# Mutating a nanobody against a Reinekea flavin reductase-like protein

The target, a flavin reductase-like domain-containing protein from Reinekea (possibly one domain of it): MWRMHVDFTHLAKAEAYRLLTHTVLPRPIAWVLTENENRSYNLAPFSYFNMVSSDPGLLMISVGHKRDGSKKDTWANIERRRRCVVHIASGQHLSAVNETARSLPAEASELVAIDASLIDEPGFDLPRLSACAVAFDCQLYDLHLLGDGPQAVIYLQVKAAYLADELLVNDPTTPDAQALDPLARLGGDDYAQLGTITGLPRPG

The starting nanobody, numbered sequentially along the chain: QVQLQESGGGLVQAGGSLRLSCAASGNILEGNRMGWYRQAPGKEREFVAAIKFDGGTDYADSVKGRFTISRDNAKNTVYLQMNSLKPEDTAVYYCASIYNGYWGQGTQVTVSS

This is the structural model for those sequences.
């Protein structure tokens, strides 16, 4: 039976979440590395993620709270340290991305075990994942609290980028989307990768 | 395959100095951030100092100005120079390769009042 209208006024939070996360698709994944107070690292994926601006270069992530009501570590770490590294996850990283969705901080030995090893990148303030083809060195630009949760919408200014050589084989100025093979989040437990890529010249 | 071996710990009077060394096997230092952590009895292990491959340093507030971390990549060794030692610096000091989670066995530093 077709459903023609859903009124969000007074809709239960879980129902709103289910409808939004099963319709706002595909969602790109920001795989975000932050530094904890003890100088260990946190790595977590966020699918409430997008490009916001090109001048300045801005990304955004939307981050909520842990089950106990405290800020997620990514949010707390960005507020304190004001830097993070945003990686674009690829299909090969599916298992590691899913594993880092846990609420607990990841230890370095756990990162190595899931092929999420860290390395210094020249010019970056924090390390990057050695296996990711794209990493953005980001600085906190602005933060807005939204709703009753609240949800933190965190704006991140891109200061520098790492691009793996395989992305530039066909065009040294334009990363190749097929080579990047970005991982996307769907609703529930589902992920997706790129299907058919179709080119169409922009009108005008 | 990777071993980190600390040395240079011991007993020292308050106000004194010690230099800790951390000898690494293999090429663990390449592209890696090295650090010193410490653990006093009954307390959790805490960050002391770290040094990036390119020489950039970071220190816990409690040791800034008193401790200096350095690295000699040719000797595959990391150092912690500890000056103006206080009784509260008493702990087992551990060398760590921060990005890949290897730890040394630790060396005891005891600062007497």
């Amino acid at each position: 039976m077709w459903r023609m209208h859903v009124d969000f006024t007074h809709l239960a939070k879980a129902e709103a979440y289910r409808l939004l996360t099963h319709t706002v698709l595909p969602r790109p994944i920001a795989w975000v590395l932050t530094e904890n107070e003890n100088r260990s690292y946190n790595l977590a994926p966020f699918s409430y993620f997008n490009m916001v601006s090109s001048d300045p270069g801005l990304l955004m992530i939307s981050v909520g709270h842990k089950r106990d009501g405290s800020k997620k570590d990514t949010w707390a770490n960005i507020e304190r340290r004001r830097r993070c590294v945003v990686h674009i996850a690829s299909g090969q990283h599916l298992s590691a991305v899913n594993e880092t969705a846990r609420s607990l901080p990841a230890e370095a030995s756990e990162l190595v075990a899931i092929d999420a090893s860290l390395i210094d990148e020249p010019g970056f303030d924090l390390p990057r994942l050695s296996a990711c083809a794209v990493a953005f060195d980001c600085q906190l630009y602005d933060l807005h609290l939204l709703g009753d949760g609240p949800q933190a919408v965190i704006y991140l200014q891109v200061k520098a980028a790492y691009l793996a050589d395989e992305l530039l084989v066909n065009d040294p100025t334009t990363p190749d989307a097929q080579a990047l093979d970005p991982l996307a989040r769907l609703g529930g437990d589902d992920y997706a990768q790129l299907g058919t890529i179709t080119g169409l010249p922009r009108p005008g | 395959q990777v071993q980190l071996q600390e040395s240079g710990g011991g007993l020292v009077q308050a106000g004194g100095s010690l230099r800790l060394s951390c000898a690494a096997s293999g090429n663990i230092l390449e592209g890696n951030r090295m650090g010193w952590y410490r653990q006093a009895p009954g307390k959790e292990r805490e960050f002391v100092a770290a040094i990036k491959f390119d020489g950039g340093t970071d220190y816990a507030d409690s040791v800034k100005g008193r401790f200096t971390i350095s690295r000699d990549n040719a000797k595959n060794t990391v150092y912690l120079q500890m000056n103006s030692l206080k009784p509260e610096d008493t702990a087992v000091y551990y060398c760590a390769s921060i990005y890949n989670g290897y730890w040394g066995q630790g060396t005891q530093v005891t600062v007497s009042s």

All structures and binding effects here are model predictions, and experiments might show something different.

## Trial 1: Positions 98 and 100

Binding was evaluated for isoleucine 98 to valine with asparagine 100 to methionine, which together greatly hurt predicted binding. In the parent, the best design so far, both CDR3 residues made only glancing contact: Ile98 with the target's Arg39, Tyr41 and Ala108, and Asn100 with its Ala108, Ser109 and Val112. The variant could not be placed reliably on the target. Such light contacts did not explain the loss, and neither mutation could be singled out. The starting design remained the parent.

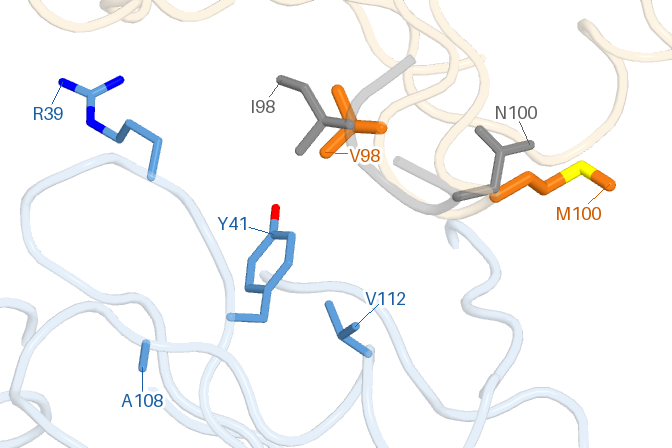
Isoleucine 98 to valine and asparagine 100 to methionine near the target's Arg39, Tyr41, Ala108 and Val112, with old side chains gray, new ones orange and target residues blue. Each close-up shows one of several predicted models, with close polar atoms joined by dashes; the text follows the consensus of the predictions, so the two can differ.

## Trial 2: Position 99

Tyrosine 99 to valine was likely a major setback. From CDR3, Tyr99 had nestled against the target's Tyr41, Leu118, Ile119, Asp120 and Pro127 and hydrogen-bonded to Asp120. With valine, no dependable binding arrangement emerged. A short aliphatic side chain probably could neither cover that largely hydrophobic patch nor satisfy its aspartate. Tyr99 stayed.

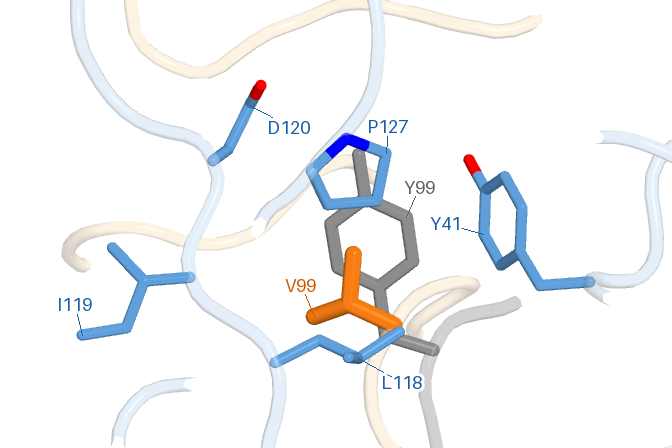
Tyrosine 99 to valine beside the target's Tyr41, Leu118, Ile119, Asp120 and Pro127.

## Trial 3: Positions 32 and 99

My read on asparagine 32 to leucine with tyrosine 99 to glutamine was a large loss in predicted affinity. Asn32, in CDR1, had only brushed the target's Asp120, and the variant's placement was uncertain. Glutamine can form hydrogen bonds but lacks a broad aromatic face, which made position 99 the likelier cause, though the pairing left this unproven. Both mutations were dropped.

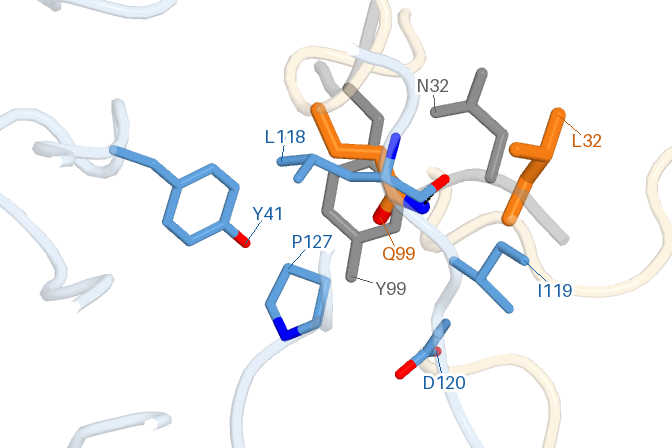
Tyrosine 99 to glutamine and asparagine 32 to leucine, with the target's Tyr41, Leu118, Ile119, Asp120 and Pro127.

## Trial 4: Position 29

With leucine 29 to phenylalanine, the nanobody was predicted to grip the target better. Neither side chain at this CDR1 position made lasting contact with the target. Elsewhere, hydrogen bonds disappeared from the binder's Gly31 and Phe53 to the target's Asp120, and from its Lys52 to the target's Phe124 backbone. The contacts therefore did not explain the gain, although the larger ring may have changed how the loop settled. This variant became the parent.

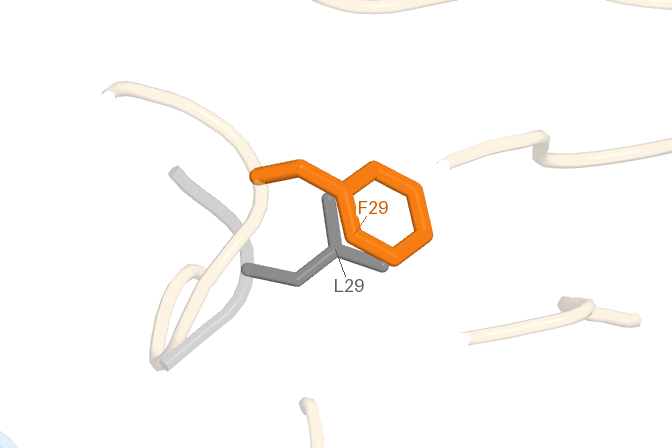
Leucine 29 to phenylalanine, with no target residue close enough to draw.

## Trial 5: Position 59

For tyrosine 59 to phenylalanine, the computed verdict was an equivalent binder. This CDR2 residue grazed the target's Arg39 both before and after, suggesting that its hydroxyl contributed little. The parent was unchanged.

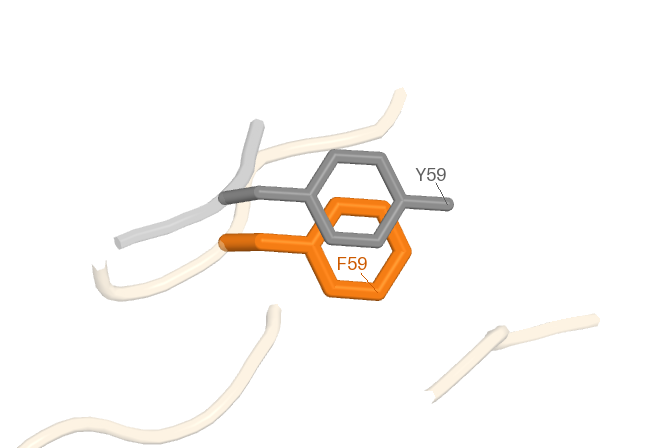
Tyrosine 59 to phenylalanine, with no target residue within drawing range.

## Trial 6: Positions 58 and 59

Against the parent, aspartate 58 to glutamate with tyrosine 59 to phenylalanine came out far worse in the prediction. Asp58, in CDR2, had formed a salt bridge with the target's Arg39 while lying near the like-charged Glu35. The variant had no reliable docking position. Since Phe59 alone had been neutral, the evidence pointed to Glu58. Its extra methylene may have misaligned the salt bridge or pushed the charge toward Glu35. Neither mutation was kept.

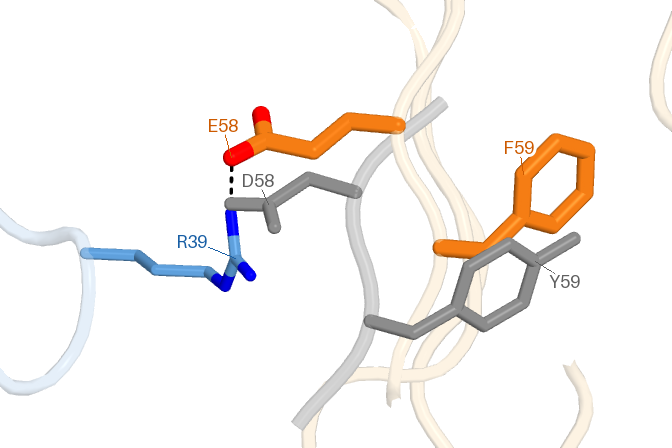
Aspartate 58 to glutamate and tyrosine 59 to phenylalanine, with the target's Arg39.

## Trial 7: Positions 33 and 99

Binding was evaluated for arginine 33 to tyrosine with tyrosine 99 to phenylalanine, which severely weakened the modelled interaction. Arg33, in CDR1, had formed a salt bridge with the target's Glu35 and a hydrogen bond to its Tyr41, despite the nearby positive Arg39. The mutations removed both that arginine's charge and the hydroxyl at 99, and no trustworthy complex resulted. Either loss could have been responsible, and the parent stood.

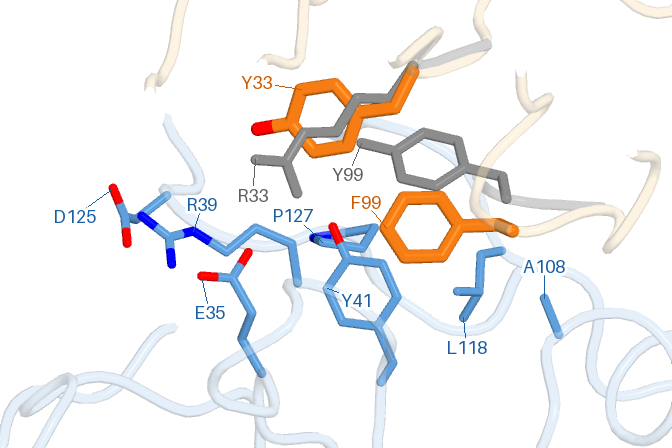
Tyrosine 99 to phenylalanine and arginine 33 to tyrosine, laid onto the parent's pose, with target residues including Glu35, Arg39, Tyr41 and Leu118.

## Trial 8: Position 99

Tyrosine 99 to asparagine was likely a severe setback. Asn99 still hydrogen-bonded to the target's Asp120 and rested against Leu118 and Pro127, but it no longer packed with Tyr41. The binder's Gly31 and Arg33 gained hydrogen bonds, while its Phe47 lost packing with the target's Asn38 and its Lys52 lost a bond to the target's Asp125 backbone. Bonding to Asp120 apparently could not make up for the missing ring. Tyr99 was retained.

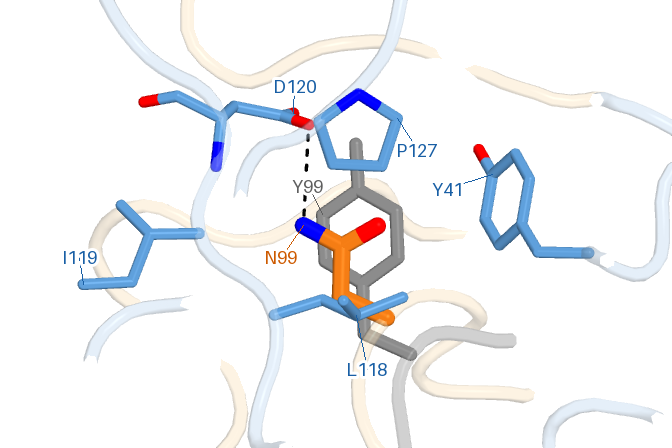
Tyrosine 99 to asparagine among the target's Tyr41, Leu118, Ile119, Asp120 and Pro127.

## Trial 9: Positions 53 and 56

My read on phenylalanine 53 to glycine with glycine 56 to threonine was a probable gain in predicted affinity. Neither CDR2 position touched the target consistently, before or after. However, the binder's Lys52 traded its bond to the target's Asp125 backbone for a salt bridge with Asp120. The binder's Tyr37 gained packing against the target's Asn38, Tyr99 gained a backbone-to-backbone hydrogen bond with the target's Leu118, and Asp58 no longer lay near the target's Glu35. Moving the flexible glycine within the loop may have let the nanobody sit more snugly. The pair shared the credit and entered the parent.

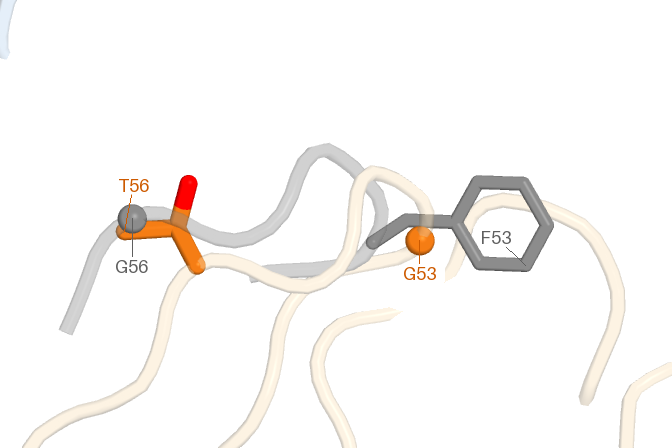
Phenylalanine 53 to glycine and glycine 56 to threonine, with no target residue near enough to show.

## Trial 10: Positions 33 and 52

With arginine 33 to phenylalanine and lysine 52 to histidine, the nanobody was expected to grip the target far less well. Arg33 had paired with the target's Glu35, and Lys52, in CDR2, with its Asp120. Phenylalanine is uncharged and histidine mostly so, which probably left those acids without partners. The variant found no convincing placement, and the mutations' separate effects remained unknown. Both were discarded.

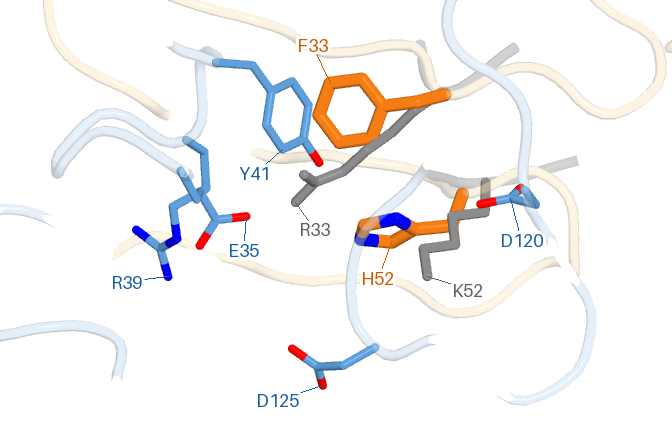
Arginine 33 to phenylalanine and lysine 52 to histidine, laid onto the parent's pose, with the target's Glu35, Arg39, Tyr41, Asp120 and Asp125.

## Trial 11: Positions 31 and 99

For glycine 31 to glutamine with tyrosine 99 to phenylalanine, the computed verdict was a badly impaired binder. Gln31, in CDR1, only skimmed the target's Asp120, as glycine had. Phe99 covered the same patch as tyrosine but lost the hydrogen bonds to the target's Asp120 and Leu118. The nanobody shifted, losing the salt bridges from its Arg33 and Lys52 and the packing of its Tyr37. The hydroxyl at 99 may have held it in register, though Gln31 could also have contributed. The parent stood.

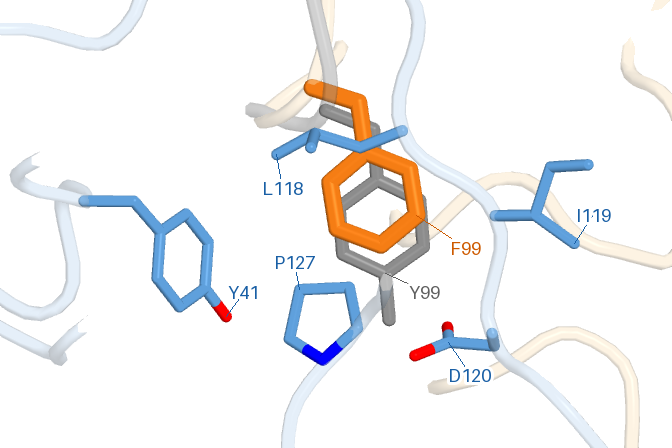
Tyrosine 99 to phenylalanine against the target's Tyr41, Leu118, Ile119, Asp120 and Pro127.

## Trial 12: Position 31

Against the parent, glycine 31 to serine came out about equal in the prediction. Serine kept the faint contact with the target's Asp120, and the binder's Lys52 gained packing against that residue. A small side chain seemed tolerable here but brought no benefit, so Gly31 stayed.

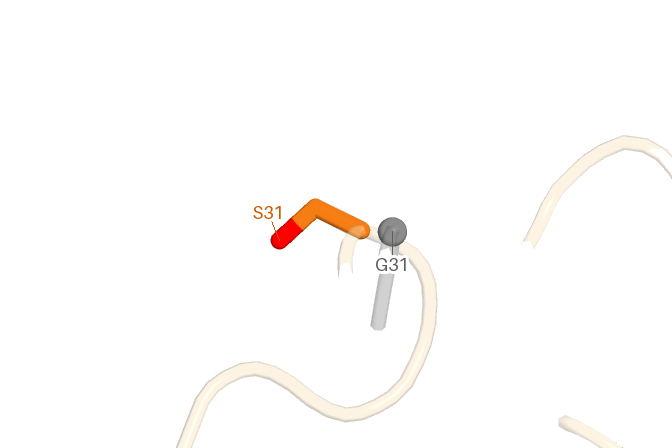
Glycine 31 to serine, with no target residue close enough to draw.

## Trial 13: Position 98

Binding was evaluated for isoleucine 98 to leucine, which helped in the prediction. Ile98 had packed against the target's Tyr41, whereas Leu98 lightly touched its Arg39, Ser40, Tyr41 and Leu111. The binder also lost the salt bridge from Lys52 to the target's Asp120 and a hydrogen bond from Asn100 to the target's Ser117. These changes did not account for the gain, though leucine's branching, farther from the backbone, may have suited CDR3 better. Leu98 was carried forward.

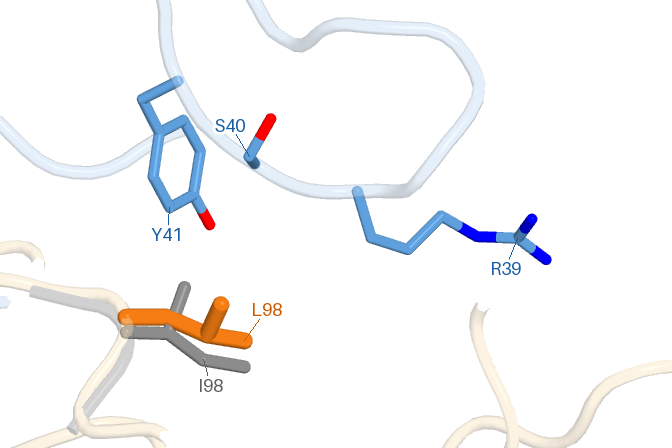
Isoleucine 98 to leucine near the target's Arg39, Ser40 and Tyr41.

## Trial 14: Position 100

Asparagine 100 to glycine was likely a setback. Asn100 had made light contact with the target's Leu111, Val112, Ala116 and Ser117, while glycine reached only Val112. The neighboring Tyr99 also lost its backbone hydrogen bond with the target's Leu118, perhaps because glycine loosened the loop. Asn100 was kept.

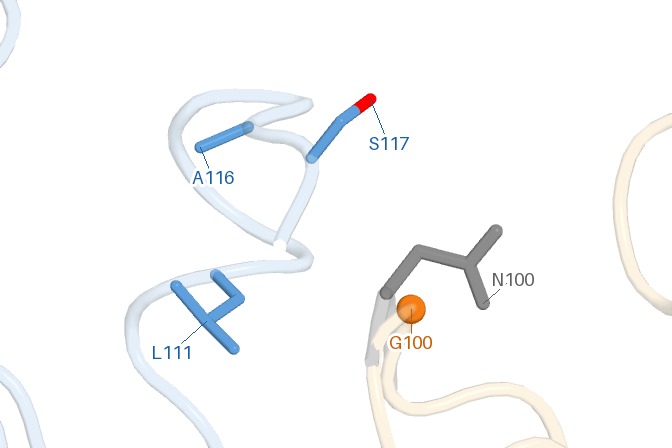
Asparagine 100 to glycine beside the target's Leu111, Ala116 and Ser117.

## Trial 15: Position 99

My read on tyrosine 99 to glutamate was a steep drop in predicted affinity. Glu99 kept packing only with the target's Leu118 and Pro127 and brought negative charge close to its Asp120. The nanobody moved: its Arg33 now paired with Asp120 but approached the target's positive Arg81, and its Tyr37 and Tyr102 lost their packing. Repulsion probably compounded the loss of the ring. The mutation was rejected.

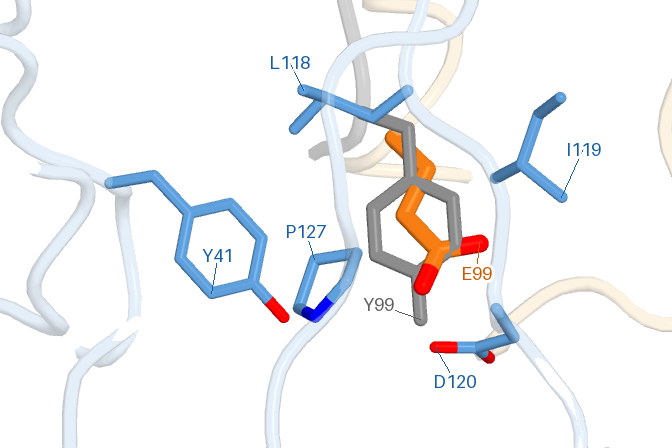
Tyrosine 99 to glutamate amid the target's Tyr41, Leu118, Ile119, Asp120 and Pro127.

## The resulting design

The best design came from trial 13 and carried leucine 29 to phenylalanine, phenylalanine 53 to glycine, glycine 56 to threonine and isoleucine 98 to leucine. It was predicted to bind far better than the start, with a confidently modelled interface.

Its sequence: QVQLQESGGGLVQAGGSLRLSCAASGNIFEGNRMGWYRQAPGKEREFVAAIKGDGTTDYADSVKGRFTISRDNAKNTVYLQMNSLKPEDTAVYYCASLYNGYWGQGTQVTVSS

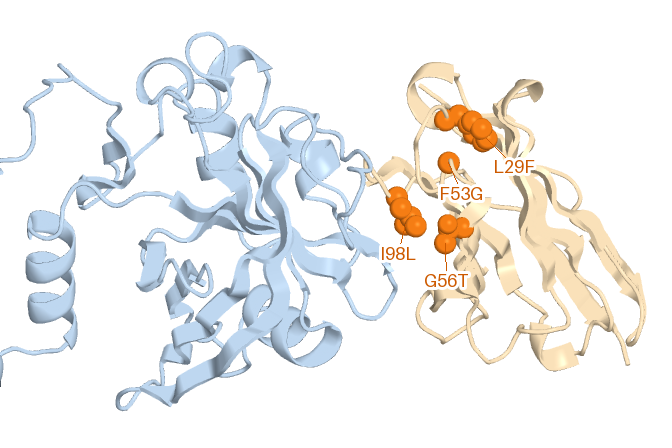
The whole final complex, with the target pale blue, the binder pale orange and side chains that differ from the start as orange spheres.

## What this target wants

The predictions favored tyrosine at binder position 99, with a ring to cover the target's Tyr41, Leu118, Ile119 and Pro127 and a hydroxyl to engage Asp120. They also favored a positive Arg33 facing the target's Glu35 and Tyr41, although it was never mutated alone, and a short acidic Asp58 facing its Arg39. The binder's aromatic framework residues Tyr37 and Phe47 lay against the target's Asn38, Phe47 also against Arg39, and its Tyr102 against the target's Val112; these were never varied.

The predicted gains came from positions with little or no direct contact: Phe29, Gly53 with Thr56, and Leu98. The predictions argued against smaller or acidic residues at 99, a longer acid at 58 and glycine at 100. Less directly, they argued against removing the hydroxyl at 99 or the charge at 33.